# Designing an antibody against a RidA family protein

The target was a RidA family protein from Pseudomonadota: MIIRTNPDVGYLGADIFDAFAFRQSVKAGDTYYYAGVAPLKGTLDSLELVGKDDMTAQFNYILDVIDACLKADGLDRSKLATWTFYTTDIKAFMEVMPGILGPWVGEHRPSSTTVEVRAFVHPDQLLEITATAVAA

The starting antibody Fv, numbered sequentially along each chain, was: VH: EVQLVESGGGLVKPGGSLKLSCAASGFTEGPPFMSWVRQTPEKRLEWVAMIERPDDDPYYPDSVKGRFTISRDNAKNTLYLQMSSLRSEDTAMYYCARPDFDRPGYYWGQGTLVTVSA VL: DIQMTQSPASQSASLGESVTITCLASQTRNNAVAWYQQKPGKSPQLLIYASYRRADGVPSRFSGSGSGTKFSFKISSLQAEDFVSYYCQQWRFSNPTFGGGTKLEIK

Co-folded model of the target and the binder:
Amino acid sequence: MIIRTNPDVGYLGADIFDAFAFRQSVKAGDTYYYAGVAPLKGTLDSLELVGKDDMTAQFNYILDVIDACLKADGLDRSKLATWTFYTTDIKAFMEVMPGILGPWVGEHRPSSTTVEVRAFVHPDQLLEITATAVAA
Amino acid sequence: EVQLVESGGGLVKPGGSLKLSCAASGFTEGPPFMSWVRQTPEKRLEWVAMIERPDDDPYYPDSVKGRFTISRDNAKNTLYLQMSSLRSEDTAMYYCARPDFDRPGYYWGQGTLVTVSA
Amino acid sequence: DIQMTQSPASQSASLGESVTITCLASQTRNNAVAWYQQKPGKSPQLLIYASYRRADGVPSRFSGSGSGTKFSFKISSLQAEDFVSYYCQQWRFSNPTFGGGTKLEIK
Repeated sequence: MIIRTNPDVGYLGADIFDAFAFRQSVKAGDTYYYAGVAPLKGTLDSLELVGKDDMTAQFNYILDVIDACLKADGLDRSKLATWTFYTTDIKAFMEVMPGILGPWVGEHRPSSTTVEVRAFVHPDQLLEITATAVAA
Repeated sequence: EVQLVESGGGLVKPGGSLKLSCAASGFTEGPPFMSWVRQTPEKRLEWVAMIERPDDDPYYPDSVKGRFTISRDNAKNTLYLQMSSLRSEDTAMYYCARPDFDRPGYYWGQGTLVTVSA
Repeated sequence: DIQMTQSPASQSASLGESVTITCLASQTRNNAVAWYQQKPGKSPQLLIYASYRRADGVPSRFSGSGSGTKFSFKISSLQAEDFVSYYCQQWRFSNPTFGGGTKLEIK
């Protein structure tokens, strides 16, 4: 059975999930698939980008949203199995990432992919992270 | 248990050289970064060298660039700092440090004292 | 090199009071700031990373804040063991620089 939810964590409004036909959390068996988290918040008519021109601010916000989504599903960071980092500025990301990511994951290190992309849906967006967790 | 043990410090005259060593043990995976950080008599903390892998180009601040060389030998799990053209302002406690990507915090050694005076 | 200007250099306070320590970064963007406690004769211990995230096991009376170029570290309800030295650090892979330190002394 597949369970689809949008955790109420102060991220995106329900109208965005409906307009773009997705759900933030999809549970299949013990596996939770999280939609890509962007440094955005609000609704279709009040959408705000967090941390313009600031990779650290965008990264911190995205990690906070992921953490809150995990908690809403009764999980924590130790349940992350894999994640993928998409960025428009890989040099800037690699400069700030070690001081944030290492302490954040601790010894519970997911598998990881990091790639540079041309753009995201918001022109000032620098980073987006997809993640998968396993409850076992 | 994780341990970092520095050695090779001592008293040296200006213009002299010393080679510091740091033996590392208890790590479950090869550390991604190893560094040297010094604490001056005024209690300022200053990084002086960083290296990720033995084949990578090291990083140095301008204050020591060209005078200090960091290297690591993963087979011996040992980090080195070759210091040359030493100056009185290089007097400090030298710590081997690993920025913490395994647990919260830094893993630091106890330090080795380098004194540069005439 | 990125410079971190930490203030004050020393601060006196009483048990139970709160103190705030500030660091200014010379670079205008992408700053990632950590805060350390150093007890006499010991190596520094991480308290705060990524500007505001508390490291595991660090009491809730320690907090960090700030973005851009100005970063603050606060100790609420000072305990006897808190009267030691504190350092900020700009955490960049290739250029990790420290602030000058703040010695906290009991009044």

All structures and outcomes here were computed rather than measured, and real binding may differ.

## CDR-H3 and the light-chain surface

We began with heavy-chain P99F, replacing a CDR-H3 proline that had no steady target contact. The predicted call was sharply reduced binding. No reliable pose emerged, perhaps because the rigid proline had shaped the loop.

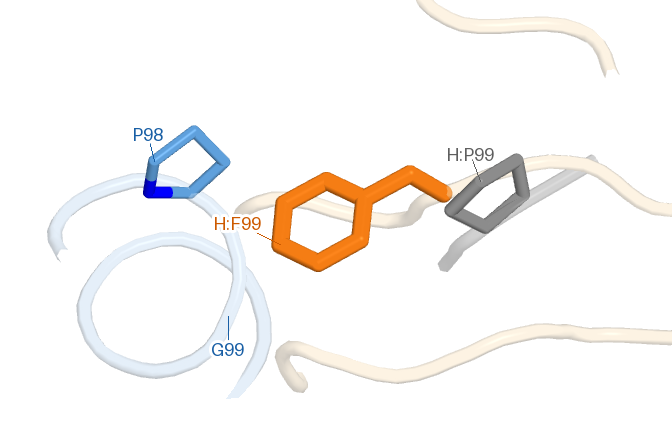
Heavy-chain P99F on the earlier pose, with the old side chain gray, the new one orange, and target Pro98 and Gly99 blue. These views use one predicted model apiece and draw its polar contacts as dashes; the text follows the consensus of the predictions, so the two can differ.

The next mutant combined heavy-chain D100E with light-chain Y49L, Y52V and R53S. Heavy-chain Asp100 had grazed target Pro103. Light-chain Tyr49 had rested on target Pro103 and Trp104, Tyr52 had hydrogen-bonded to target Asp64, and Arg53 had engaged target Asn60, Asp64 and Trp104. As modeled, this appeared to impair binding severely. The complex became uncertain, plausibly because smaller side chains gave up both packing and polar bonds.

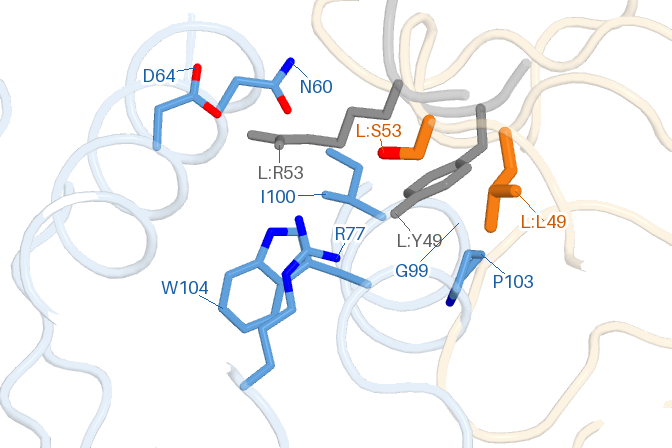
Light-chain R53S and Y49L on the earlier pose, near target Asn60, Asp64, Pro103 and Trp104.

Heavy-chain P104V replaced another CDR-H3 proline without a steady contact. Its computed annotation was strongly affinity-reducing. There was no dependable pose, and loop shape was again a possible cause.

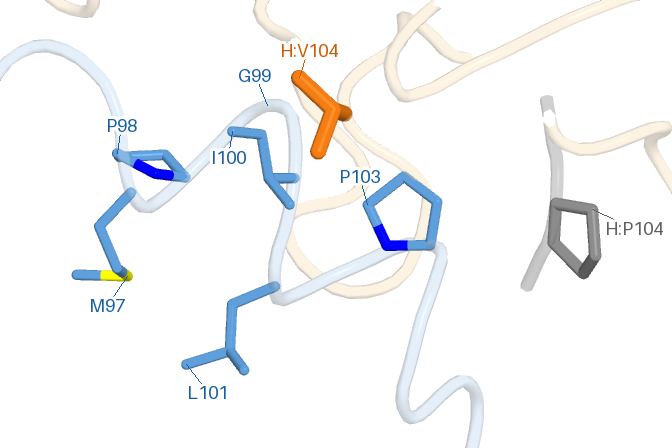
Heavy-chain P104V on the earlier pose, near target Gly99 and Pro103.

Light-chain Y49E, W91Y, R92H and S94N came together. Tyr49 had touched target Pro103 and Trp104, Trp91 had lain against target Gly99, and Arg92 and Ser94 had bonded to target Glu95. Against the target, this mutant was predicted to perform far worse than the running best. It found no convincing placement. A charge beside nonpolar rings and a lost salt bridge were both suspects.

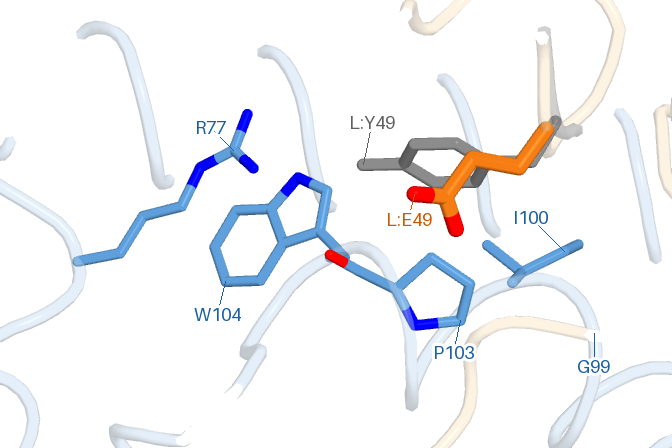
Light-chain Y49E on the earlier pose, near target Pro103 and Trp104.

Then came heavy-chain D102F with light-chain Y52N, R92Y and F93S. The aspartate had brushed target Gly106 and Glu107, the tyrosine had met target Asn60 and Asp64, and the arginine and phenylalanine had held target Glu95 by a salt bridge and a backbone hydrogen bond. Versus the running best, still the starting design, expected binding was far worse. The pose was unresolved, possibly from weakened bonds to target Asp64 and Glu95.

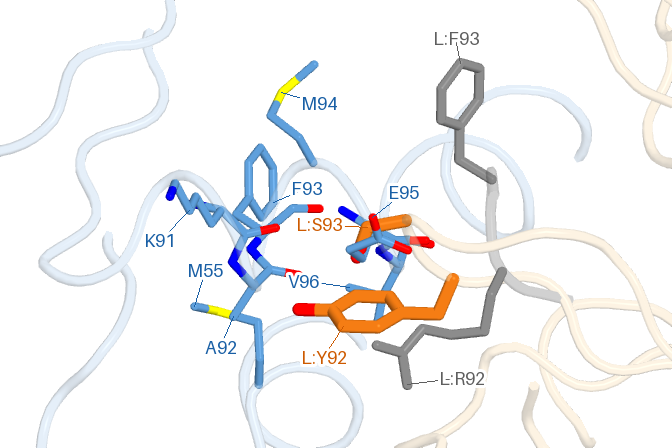
Light-chain R92Y and F93S on the earlier pose, around target Glu95.

Heavy-chain R53W arrived with light-chain S51V, W91Q and F93M. The first two positions had lacked steady contacts, while light-chain Trp91 had met target Gly99 and Phe93 the backbone of target Glu95. This mutant showed better predicted binding and became the running best.

Light-chain Met93 kept the backbone bond, added hydrogen bonding to target Glu95 and leaned on target Pro98. Light-chain Val51 and Gln91 only skimmed target Thr56 and Gly99, and heavy-chain Trp53 made no lasting contact. Elsewhere, heavy-chain Glu29 gained a salt bridge to target Arg109, and light-chain Tyr49 left target Trp104. Flexible methionine may have fitted better, but no replacement was tested alone.

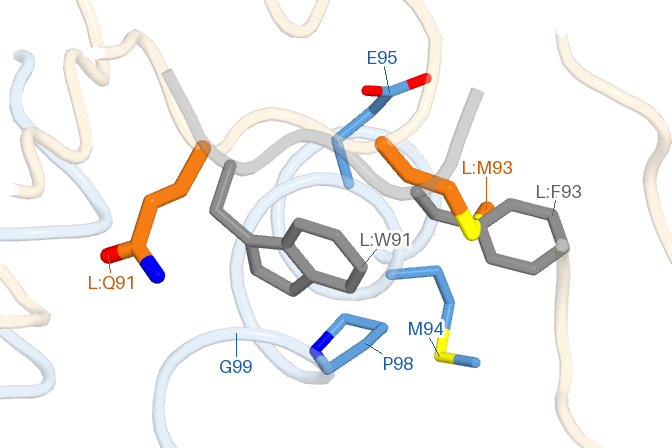
Light-chain F93M and W91Q beside target Glu95, Pro98 and Gly99.

## CDR-L1 and the middle of CDR-H3

We next looked at heavy-chain F101M and P104I with light-chain R29Y and N30W. Heavy-chain Phe101 had contacted target Pro98, Gly102 and Arg109, and Pro104 had by now reached target Pro103. Light-chain Arg29 had grazed target Asp53, while Asn30 had hydrogen-bonded to target Met55 and Thr56. The predicted call was reduced binding.

Heavy-chain Met101 kept only a backbone bond to target Arg109, and Ile104 lost contact. Light-chain Tyr29, Trp30 and Ala32 settled against target Asp53, Ala92 and Thr56, respectively. That packing apparently did not repay the losses.

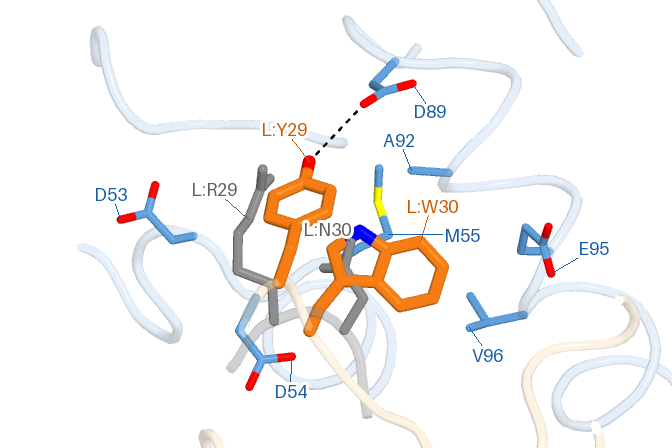
Light-chain N30W and R29Y near target Asp53, Met55 and Ala92.

Light-chain N30P changed only the asparagine that had bonded to target Met55 and Thr56. In the model, it appeared to impair binding greatly. No trustworthy pose remained. Proline cannot donate hydrogen bonds and restricts the backbone, either of which could have mattered.

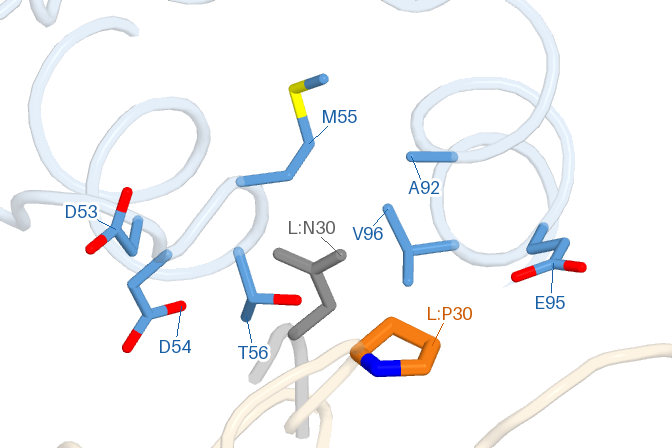
Light-chain N30P beside target Met55 and Thr56.

Heavy-chain F101G removed the ring that had rested on target Pro98 and Gly102. The prediction marked it as strongly affinity-reducing. The antibody could not be placed reliably, and glycine probably both sacrificed packing and loosened the loop.

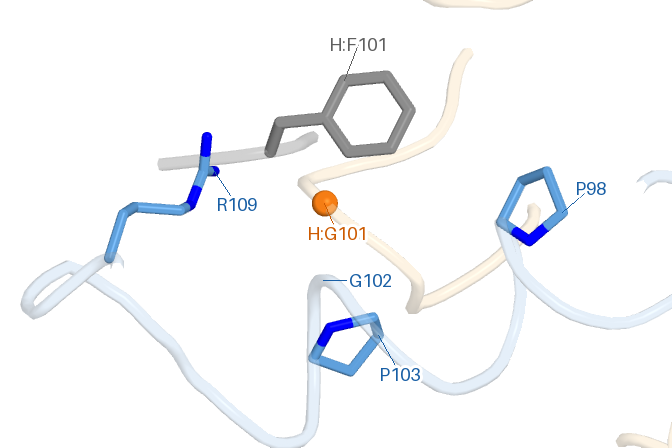
Heavy-chain F101G on the earlier pose, near target Pro98, Gly102 and Arg109.

Light-chain A32V enlarged a residue that had scarcely reached target Thr56. Against the target, it was predicted to outperform the running best, and it was carried forward. Val32 nestled against target Thr56, Val96 and Ile100, suggesting that its extra methyl groups filled space on this largely nonpolar helical surface.

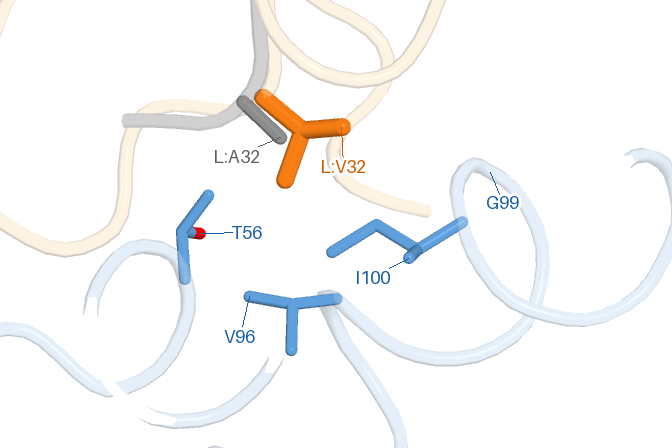
Light-chain A32V among target Thr56, Val96, Gly99 and Ile100.

## CDR-L3 and CDR-L2

Light-chain P96K replaced a CDR-L3 proline with no regular target partner. Versus the running best, it was computed to bind better, and it was kept. Lysine had no steady partner either, although light-chain Tyr49 regained target Trp104 and light-chain Val32 lost target Thr56. The contacts did not clearly explain the gain.

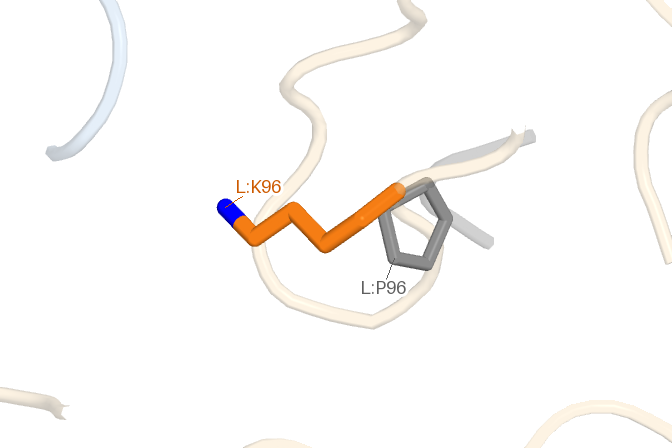
Light-chain P96K, with no target residue close enough to draw.

Light-chain R53E reversed a charge in CDR-L2. The arginine had hydrogen-bonded to target Asn60, formed a salt bridge with target Asp64 and lain against target Trp104, though near the target's positive Arg77. The mutant showed much poorer predicted binding. It had no credible pose, and repulsion from Asp64 likely outweighed any attraction to Arg77.

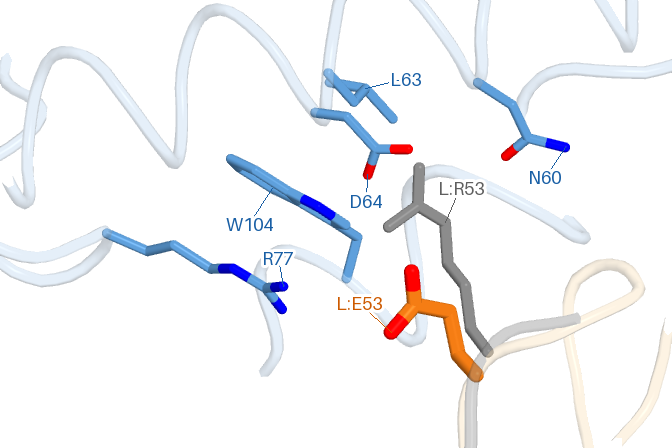
Light-chain R53E on the earlier pose, near target Asn60, Asp64, Arg77 and Trp104.

We then looked at light-chain A50F, where alanine had touched target Ile100 and bonded through its backbone to target Asn60. The predicted call was greatly reduced binding. Phenylalanine kept those contacts and added target Thr56 and Phe59, but light-chain Val32 lost target Gly99 and Ile100, and light-chain Tyr49 lost target Trp104. The bulky ring seemed to prop its neighbors away from the surface.

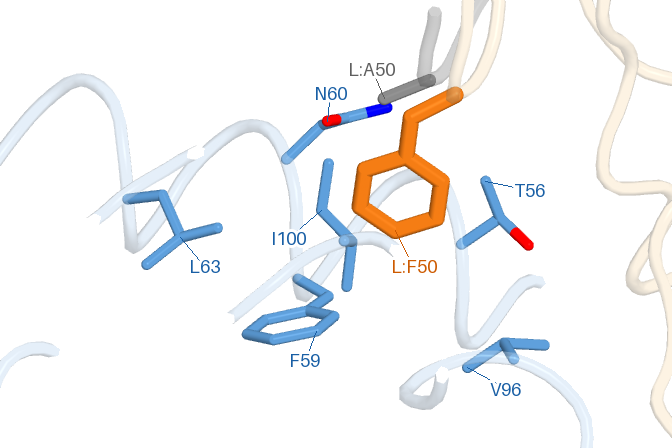
Light-chain A50F against target Thr56, Phe59, Asn60 and Ile100.

## CDR-H3 and CDR-L1

Heavy-chain F101Y and G105E were combined with light-chain R29V and N30Q. Heavy-chain Phe101 now lay against target Arg109 and shared a backbone bond with target Glu107, while Gly105 had no steady contact. Light-chain Arg29 brushed target Asp53, and Asn30 bonded to the backbone of target Met55. As modeled, the combination appeared to impair binding severely. Without a reliable pose, the cause remained unclear.

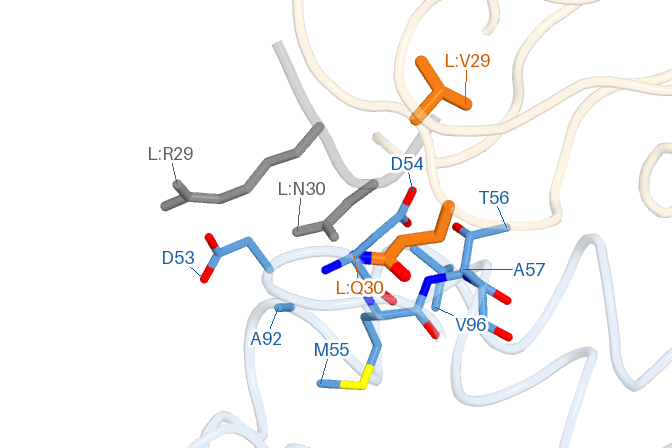
Light-chain N30Q and R29V on the earlier pose, near target Asp53 and Met55.

## The whole interface

The overall best carried heavy-chain R53W and light-chain A32V, S51V, W91Q, F93M and P96K: VH: EVQLVESGGGLVKPGGSLKLSCAASGFTEGPPFMSWVRQTPEKRLEWVAMIEWPDDDPYYPDSVKGRFTISRDNAKNTLYLQMSSLRSEDTAMYYCARPDFDRPGYYWGQGTLVTVSA VL: DIQMTQSPASQSASLGESVTITCLASQTRNNVVAWYQQKPGKSPQLLIYAVYRRADGVPSRFSGSGSGTKFSFKISSLQAEDFVSYYCQQQRMSNKTFGGGTKLEIK

It had a confidently modeled interface and was predicted to bind far better than the start.

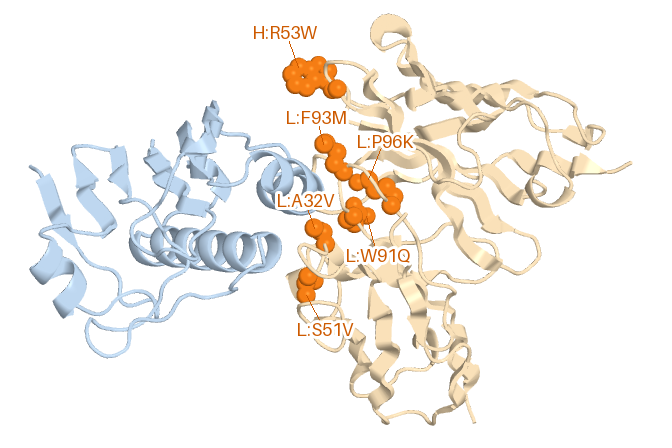
The final complex, with the target pale blue, the binder pale orange and changed side chains as orange spheres.

The predictions favored an interface carried mainly by the light chain. Its Val32 and Ala50 offered compact nonpolar side chains around target Ile100, and its aromatic Tyr49 covered target Pro103 and Trp104. Light-chain Tyr52 and Arg53 supplied hydrogen bonding and positive charge for target Asp64, as Ser94 and Arg92 did for target Glu95. Light-chain Met93 added flexible packing on target Pro98, and Asn30 a short amide for the backbone of target Met55.

On the heavy chain, the predictions favored keeping aromatic Phe101 and rigid Pro99 and Pro104. They argued against glycine at heavy-chain 101 and, on the light chain, against proline at 30, a bulky ring at 50 and negative charge at 53.